# Nanobody mutations against a HicA family toxin

Target, a type II toxin-antitoxin system HicA family toxin from Lacticaseibacillus: MSQIDKLEVKIRRNPRQVTFREMRRLLENYGFKVVNDTGGSHYIVYNPSLDYPMKPLPDHGKNLKSYLVRYFLNAIDDLKN

Starting nanobody, numbered sequentially: QVQLQESGGGSVQAGGSLKLSCAASGRPVSALLLGWFRQAPGQDREFVATIIRGDTLYYADSVKGRFTISRDNAKNTGYLQMNSLKPEDTAVYYCAAVDPSAGSSGRPTAYWGQGTQVTVSS

A model of the two together, with the target as the first chain:
């Protein structure tokens, strides 16, 4: 089981304890882009291969809100279909 | 570099309408992924509407049917038409863009405007 597969299992098991860096890494593995103007904390997530809306991803030094983690996990699940 | 400038914000009574503009420079707006986001005090920025690849439009559920995102390539400007405004629509509205071809330095970049205040009173 790869490091990224272990990360996905961890995130799915506990979406209430997911950092910006962890979520970014998982999203990037599935082809999402996580972009920022230089030095800001207001990242945008989009996927050039999908018809999904651009979504903000906050980098505020706290765990992400679990509804946002679940939103992105659902987006990843849609890719697997 | 892309610069975005929002305008058209202001104060309006509930049920009213406003049209926001997002003037772009540096790149044709047709080459950008374009979106509107908003932030109320003490909240994270939230998605409102985006135009993405192939001119596909997305709206947040809270604004669907009331707001319309568009762009005018000749004026290099994006728009957000906001109808049937409610007090809960009160926020600073931000235009944002992603240049998918940006990154001659190797990194794609997001661009944000400075925001325009919308205040809806009951």
């Amino acid at each position: 089981m790869s490091q990224i597969d272990k990360l996905e299992v961890k995130i799915r098991r506990n979406p209430r304890q997911v950092t910006f860096r962890e979520m970014r890494r998982l999203l990037e593995n599935y082809g999402f882009k996580v972009v920022n103007d230089t030095g800001g904390s207001h990242y945008i997530v989009y996927n050039p291969s999908l018809d999904y809306p651009m979504k903000p991803l906050p980098d505020h030094g706290k765990n992400l809100k679990s509804y946002l983690v679940r939103y992105f996990l659902n987006a990843i699940d849609d890719l697997k279909n | 570099q892309v610069q975005l400038q929002e305008s058209g914000g202001g104060s309006v009574q509930a049920g009213g309408s406003l049209k926001l503009s997002c003037a772009a420079s540096g790149r044709p707006v047709s080459a950008l992924l374009l979106g509107w986001f908003r932030q109320a005090p003490g909240q994270d920025r939230e998605f409102v509407a985006t135009i993405i690849r192939g001119d596909t439009l997305y709206y947040a559920d809270s604004v669907k049917g009331r707001f319309t995102i568009s762009r005018d390539n000749a004026k290099n400007t994006g728009y957000l038409q906001m109808n049937s405004l409610k007090p809960e629509d009160t926020a600073v509205y931000y235009c944002a863009a992603v240049d998918p071809s940006a990154g001659s330095s190797g990194r794609p970049t997001a661009y944000w405007g400075q925001g325009t205040q919308v205040t809806v009173s009951s």

All structures and effects here are model predictions, untested by experiment.

## Y58D

For predicted binding, is Y58D an upgrade or a downgrade?

Result: Neither; a sideways move. In the binder's CDR2, Y58 lies against target D51, Y52 and P53 and hydrogen-bonds to the D51 backbone. Aspartate keeps only P53 but forms a salt bridge with target K55, which may offset the losses. The starting nanobody remains the working design.

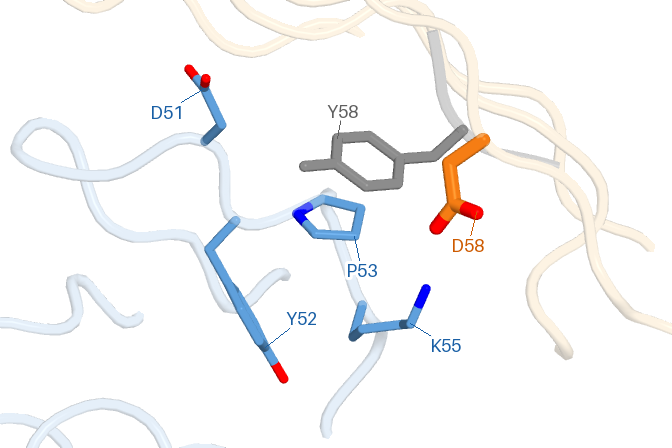
Y58D beside target D51, Y52, P53 and K55, with the old side chain gray, the new one orange and the target's residues blue. In every panel, a dashed line is a polar contact in that particular model; some don't hold up in repeat predictions, and the text doesn't count them.

## V98R

What does V98R do to the computed strength of the complex?

Result: Weakens it greatly. V98, in the binder's CDR3, nestles among target V35, I44, Y46 and M54. The mutant cannot be placed confidently, probably because a long, charged arginine suits this hydrophobic patch poorly. Valine stays.

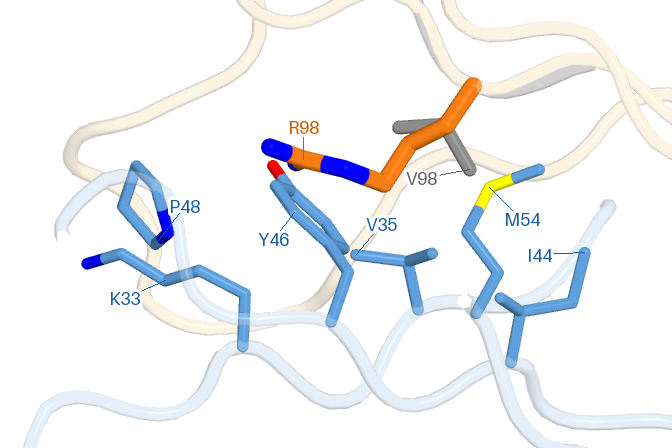
V98R overlaid on the earlier pose, near target V35, I44, Y46 and M54.

## Y58M/A110N

Does Y58M/A110N give better predicted affinity than the working design has?

Result: No, far poorer affinity. Methionine removes the binder's aromatic ring from target D51, Y52 and P53, while asparagine puts a larger, polar group where CDR3's A110 meets target V35, N36 and I44. No reliable pose emerges. Either mutation could be responsible, and neither is kept.

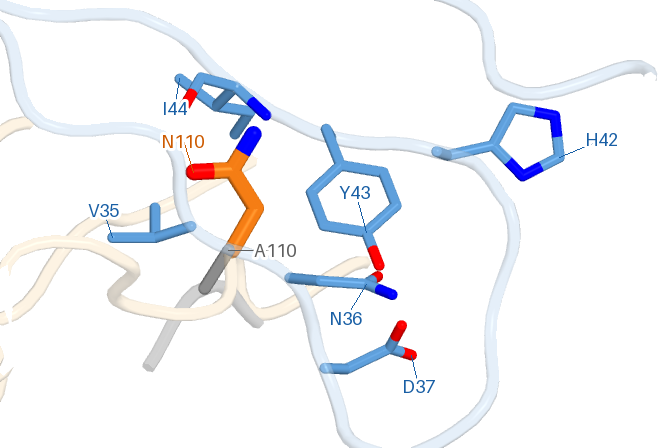
A110N overlaid on the earlier pose, near target V35, N36, D37 and I44.

## I52Q

Which label fits the modelled effect of I52Q: beneficial, detrimental or neutral?

Result: Beneficial. The binder's I52, in CDR2, rests against target D51 and Y52. Glutamine instead contacts P53 and hydrogen-bonds to the Y52 backbone, while binder T56 and Y58 gain hydrogen bonds to D51. An amide appears to use this loop's available backbone in a way isoleucine cannot. I52Q enters the working design.

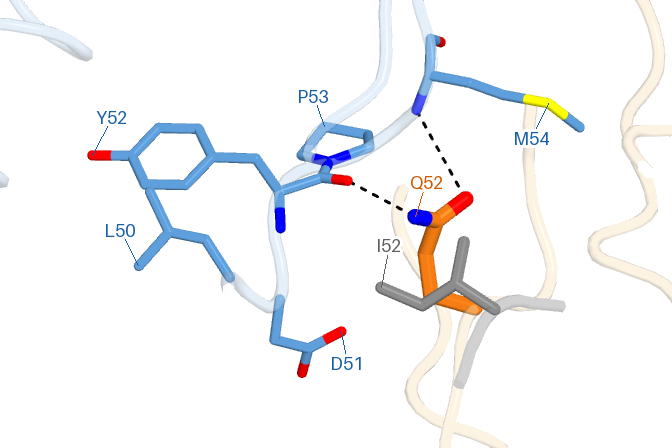
I52Q beside target D51, Y52, P53 and M54.

## A110P

Is A110P predicted to do anything to binding at all?

Result: Yes, it weakens it. Binder A110 now touches target V35 and N36, and proline adds D37 and I44. However, the binder's framework W112 loses its hydrogen bond to the target H42 backbone. The bulkier, rigid ring may disturb the local fit more than its extra contacts repay. Alanine stays.

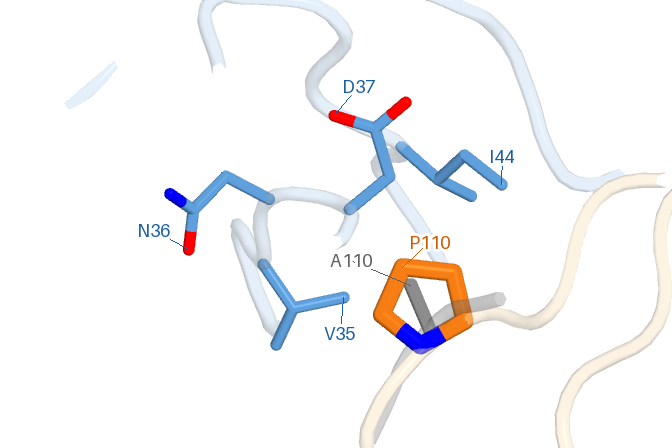
A110P beside target V35, N36, D37 and I44.

## G35I

Is G35I expected to be an upgrade or a downgrade for binding?

Result: A large downgrade. G35, in the binder's CDR1, only grazes target M54, yet isoleucine leaves the model without a convincing pose. There may be no room for a branched side chain here, even a hydrophobic one. Glycine is retained.

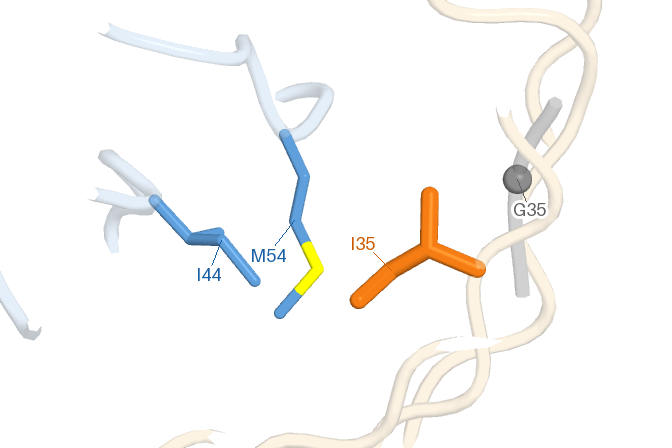
G35I near target I44 and M54.

## Y58P

What does Y58P do to the predicted strength of the complex?

Result: Weakens it. Binder Y58 hydrogen-bonds to the side chain and backbone of target D51 and lies against D51 and P53. Proline merely brushes P53, and binder L33 also loses target M54. Unlike aspartate, proline brings no salt bridge in exchange, which may explain the difference. Tyrosine stays.

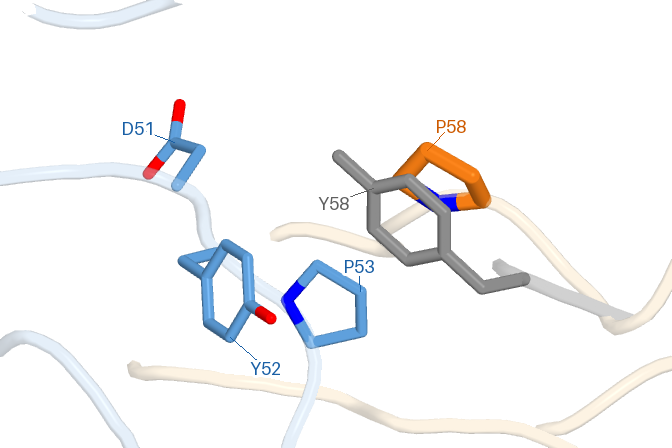
Y58P beside target D51, Y52 and P53.

## G35F

Does G35F improve on the working design's computed affinity?

Result: No, the affinity is much poorer. Phenylalanine replaces the binder glycine at the edge of target M54, and the pose becomes uncertain. An aromatic ring fares like isoleucine, supporting the inference that this position lacks space. The mutation is dropped.

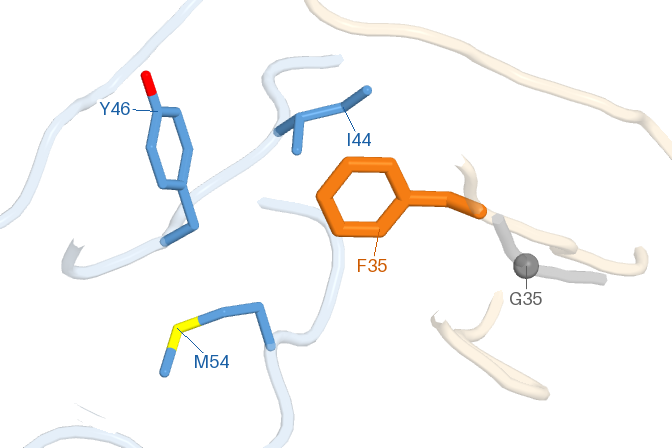
G35F near target I44, Y46 and M54.

## A110K

Is A110K predicted to be beneficial, detrimental or neutral?

Result: Strongly detrimental. The binder's alanine fits against target V35 and N36, whereas the lysine mutant has no dependable pose. Together with the proline result, this suggests a tight site that favors a small side chain, and burying a charge could add to the cost. A110 stays.

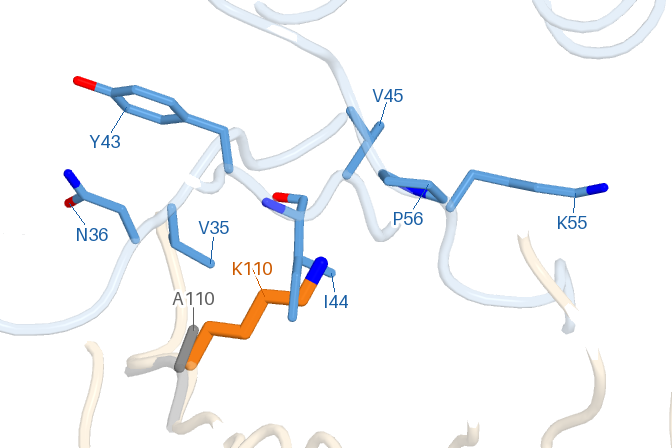
A110K overlaid on the earlier pose, near target V35, N36, I44 and P56.

## L34M/A110D

Does L34M/A110D change modelled binding at all?

Result: Yes, it weakens it sharply. The binder's CDR1 residue L34 hardly reaches target M54, while A110 sits directly against V35 and N36. The double mutant cannot be positioned with confidence. Aspartate is the likelier cause, given the other mutants at 110, but its effect is not isolated. Both mutations are discarded.

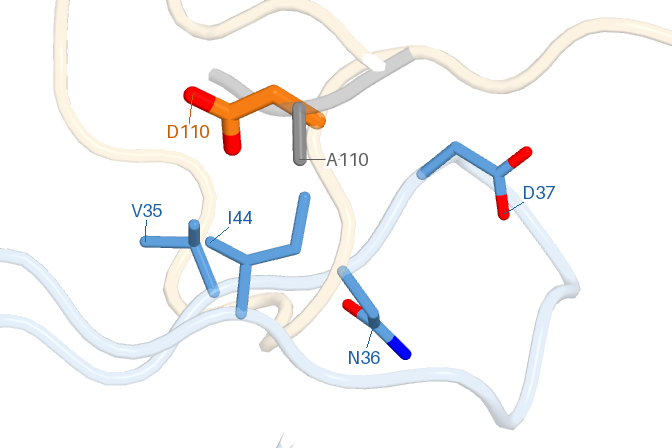
A110D overlaid on the earlier pose, near target V35, N36, D37 and I44.

## R53S

For computed binding, is R53S an upgrade or a downgrade?

Result: An upgrade. The binder's CDR2 residue R53 starts out salt-bridged to target D51, but in the working design it only skims P48 and D51. Serine makes no lasting contact. Binder Q52, Y58 and R45 gain contacts with target M54, Y52 and P56 respectively, although binder T56 loses its hydrogen bond to D51. Removing an underused long side chain may let its neighbors settle closer. R53S is carried forward.

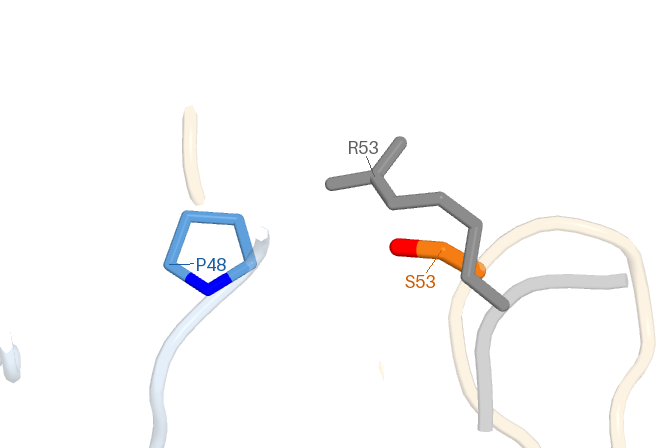
R53S near target P48.

## P108G

What is P108G expected to do to the strength of the complex?

Result: Nothing notable. Proline and glycine at this binder CDR3 position both lightly touch target V35 and Y46. The backbone of binder R107 gains a hydrogen bond to Y46, perhaps offset by the cost of a more flexible loop. The working design keeps proline.

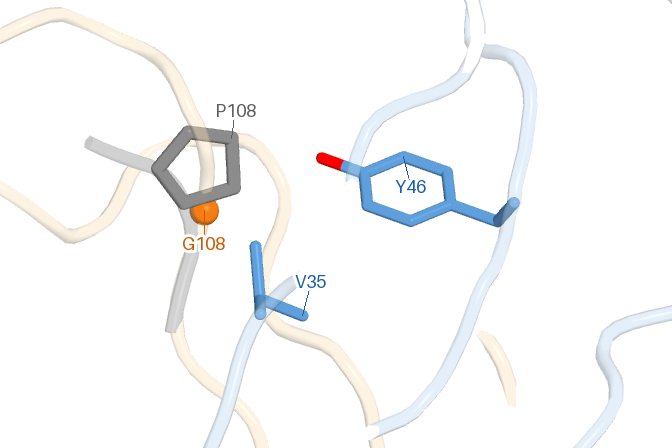
P108G near target V35 and Y46.

## L33P

Does L33P give better predicted affinity than the working design has?

Result: No, poorer affinity. L33, in the binder's CDR1, spans target Y46 and M54, but proline reaches only M54. Binder Q52 also loses its packing and backbone hydrogen bond with M54. Leucine's reach seems to support both its own contacts and those of CDR2, and it stays.

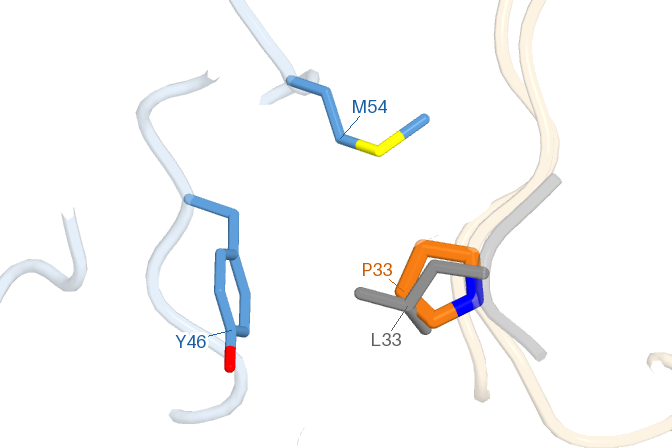
L33P beside target Y46 and M54.

## A31D/L34W

Which label fits A31D/L34W in the predictions: beneficial, detrimental or neutral?

Result: Beneficial. Both mutations lie in the binder's CDR1. Position 31 has no consistent target contact before or after, and tryptophan at 34 only grazes target M54, as leucine does. The contacts do not explain the gain, and neither mutation can be credited alone. Both join the working design.

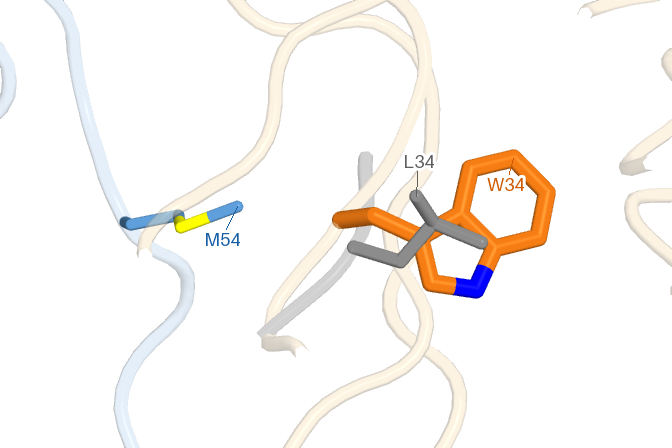
L34W near target M54.

## T50M/Q52W

Does T50M/Q52W have any predicted effect on binding?

Result: Yes, it weakens it severely. In the binder's CDR2, T50 rests on target M54, while Q52 contacts P53 and M54 and hydrogen-bonds to the backbones of Y52 and M54. The mutant yields no trustworthy pose. Added bulk and the loss of the amide are both plausible causes, but the pair cannot be separated. Neither is kept.

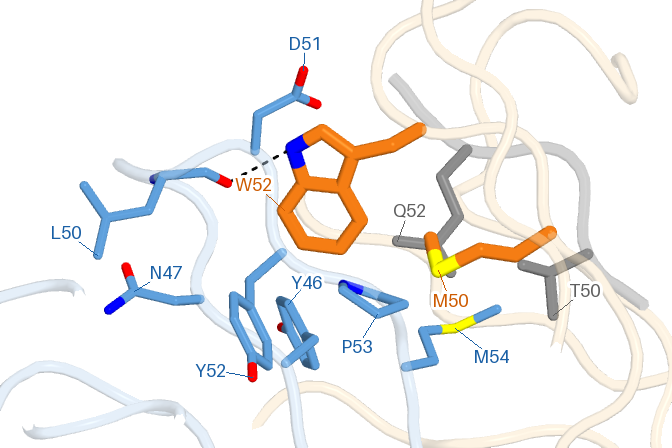
T50M/Q52W near target Y46, D51, Y52, P53 and M54.

## P100L

For modelled binding, is P100L an upgrade or a downgrade?

Result: A major downgrade. Both residues make only marginal contact with target Y46 from the binder's CDR3, though binder V98 loses target V35. So small a change hardly explains the drop, and proline may matter mainly for loop shape. It is retained.

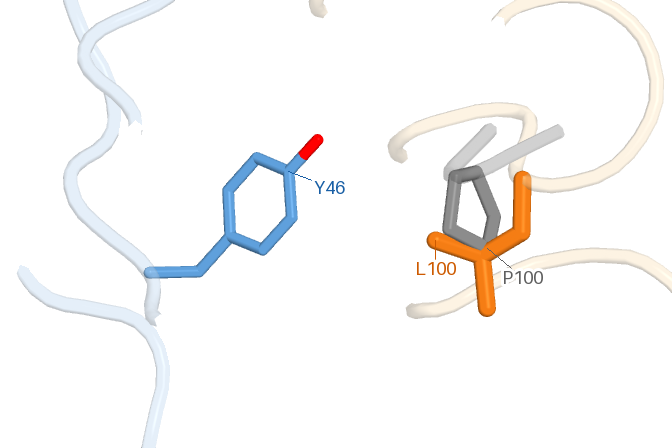
P100L near target Y46.

## L33V

What does L33V do to the computed strength of the complex?

Result: Weakens it greatly. Like proline, valine at binder position 33 keeps target M54 but loses Y46. Binder Q52 again loses its hold on M54, and binder Y58 also loses target Y52. Hydrophobicity alone appears insufficient without leucine's length, so L33 stays.

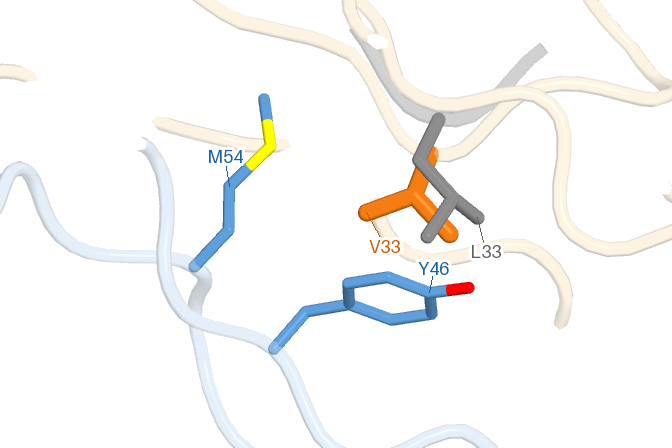
L33V beside target Y46 and M54.

## What the target wants from a binder

The best design carries A31D/L34W/I52Q/R53S. It has a confidently modelled interface and is predicted to bind far better than the starting nanobody.

Final sequence: QVQLQESGGGSVQAGGSLKLSCAASGRPVSDLLWGWFRQAPGQDREFVATIQSGDTLYYADSVKGRFTISRDNAKNTGYLQMNSLKPEDTAVYYCAAVDPSAGSSGRPTAYWGQGTQVTVSS

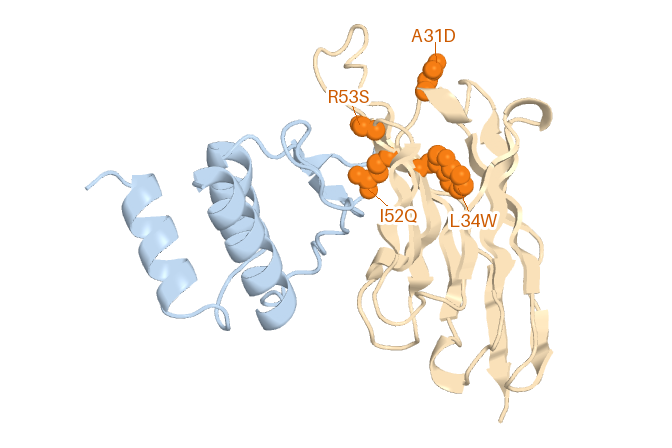
The final complex, with the target pale blue, the binder pale orange and side chains that differ from the start as orange spheres.

The predictions favor closely fitted hydrophobic side chains over target V35, I44, Y46 and M54: binder V98, a leucine at 33 to reach Y46, and a small alanine at 110. Along target residues 51 to 54, they favor glutamine at binder 52 for backbone hydrogen bonds, alongside a short serine at 53. Tyrosine at 58 offers both packing and hydrogen bonds, although aspartate does about as well in the starting design. D31 and W34 are favored as a pair.

The binder's framework, left unmutated, also carries the modelled interface. F37 and F47 cover target residues 53 to 56, W112 and R45 engage target H42, and D44 hydrogen-bonds to target H60.

The predictions argue against bulk at binder 35, larger or charged residues at 110, arginine at 98, shorter side chains at 33, proline at 58, leucine in place of P100, and enlarging 50 and 52 together.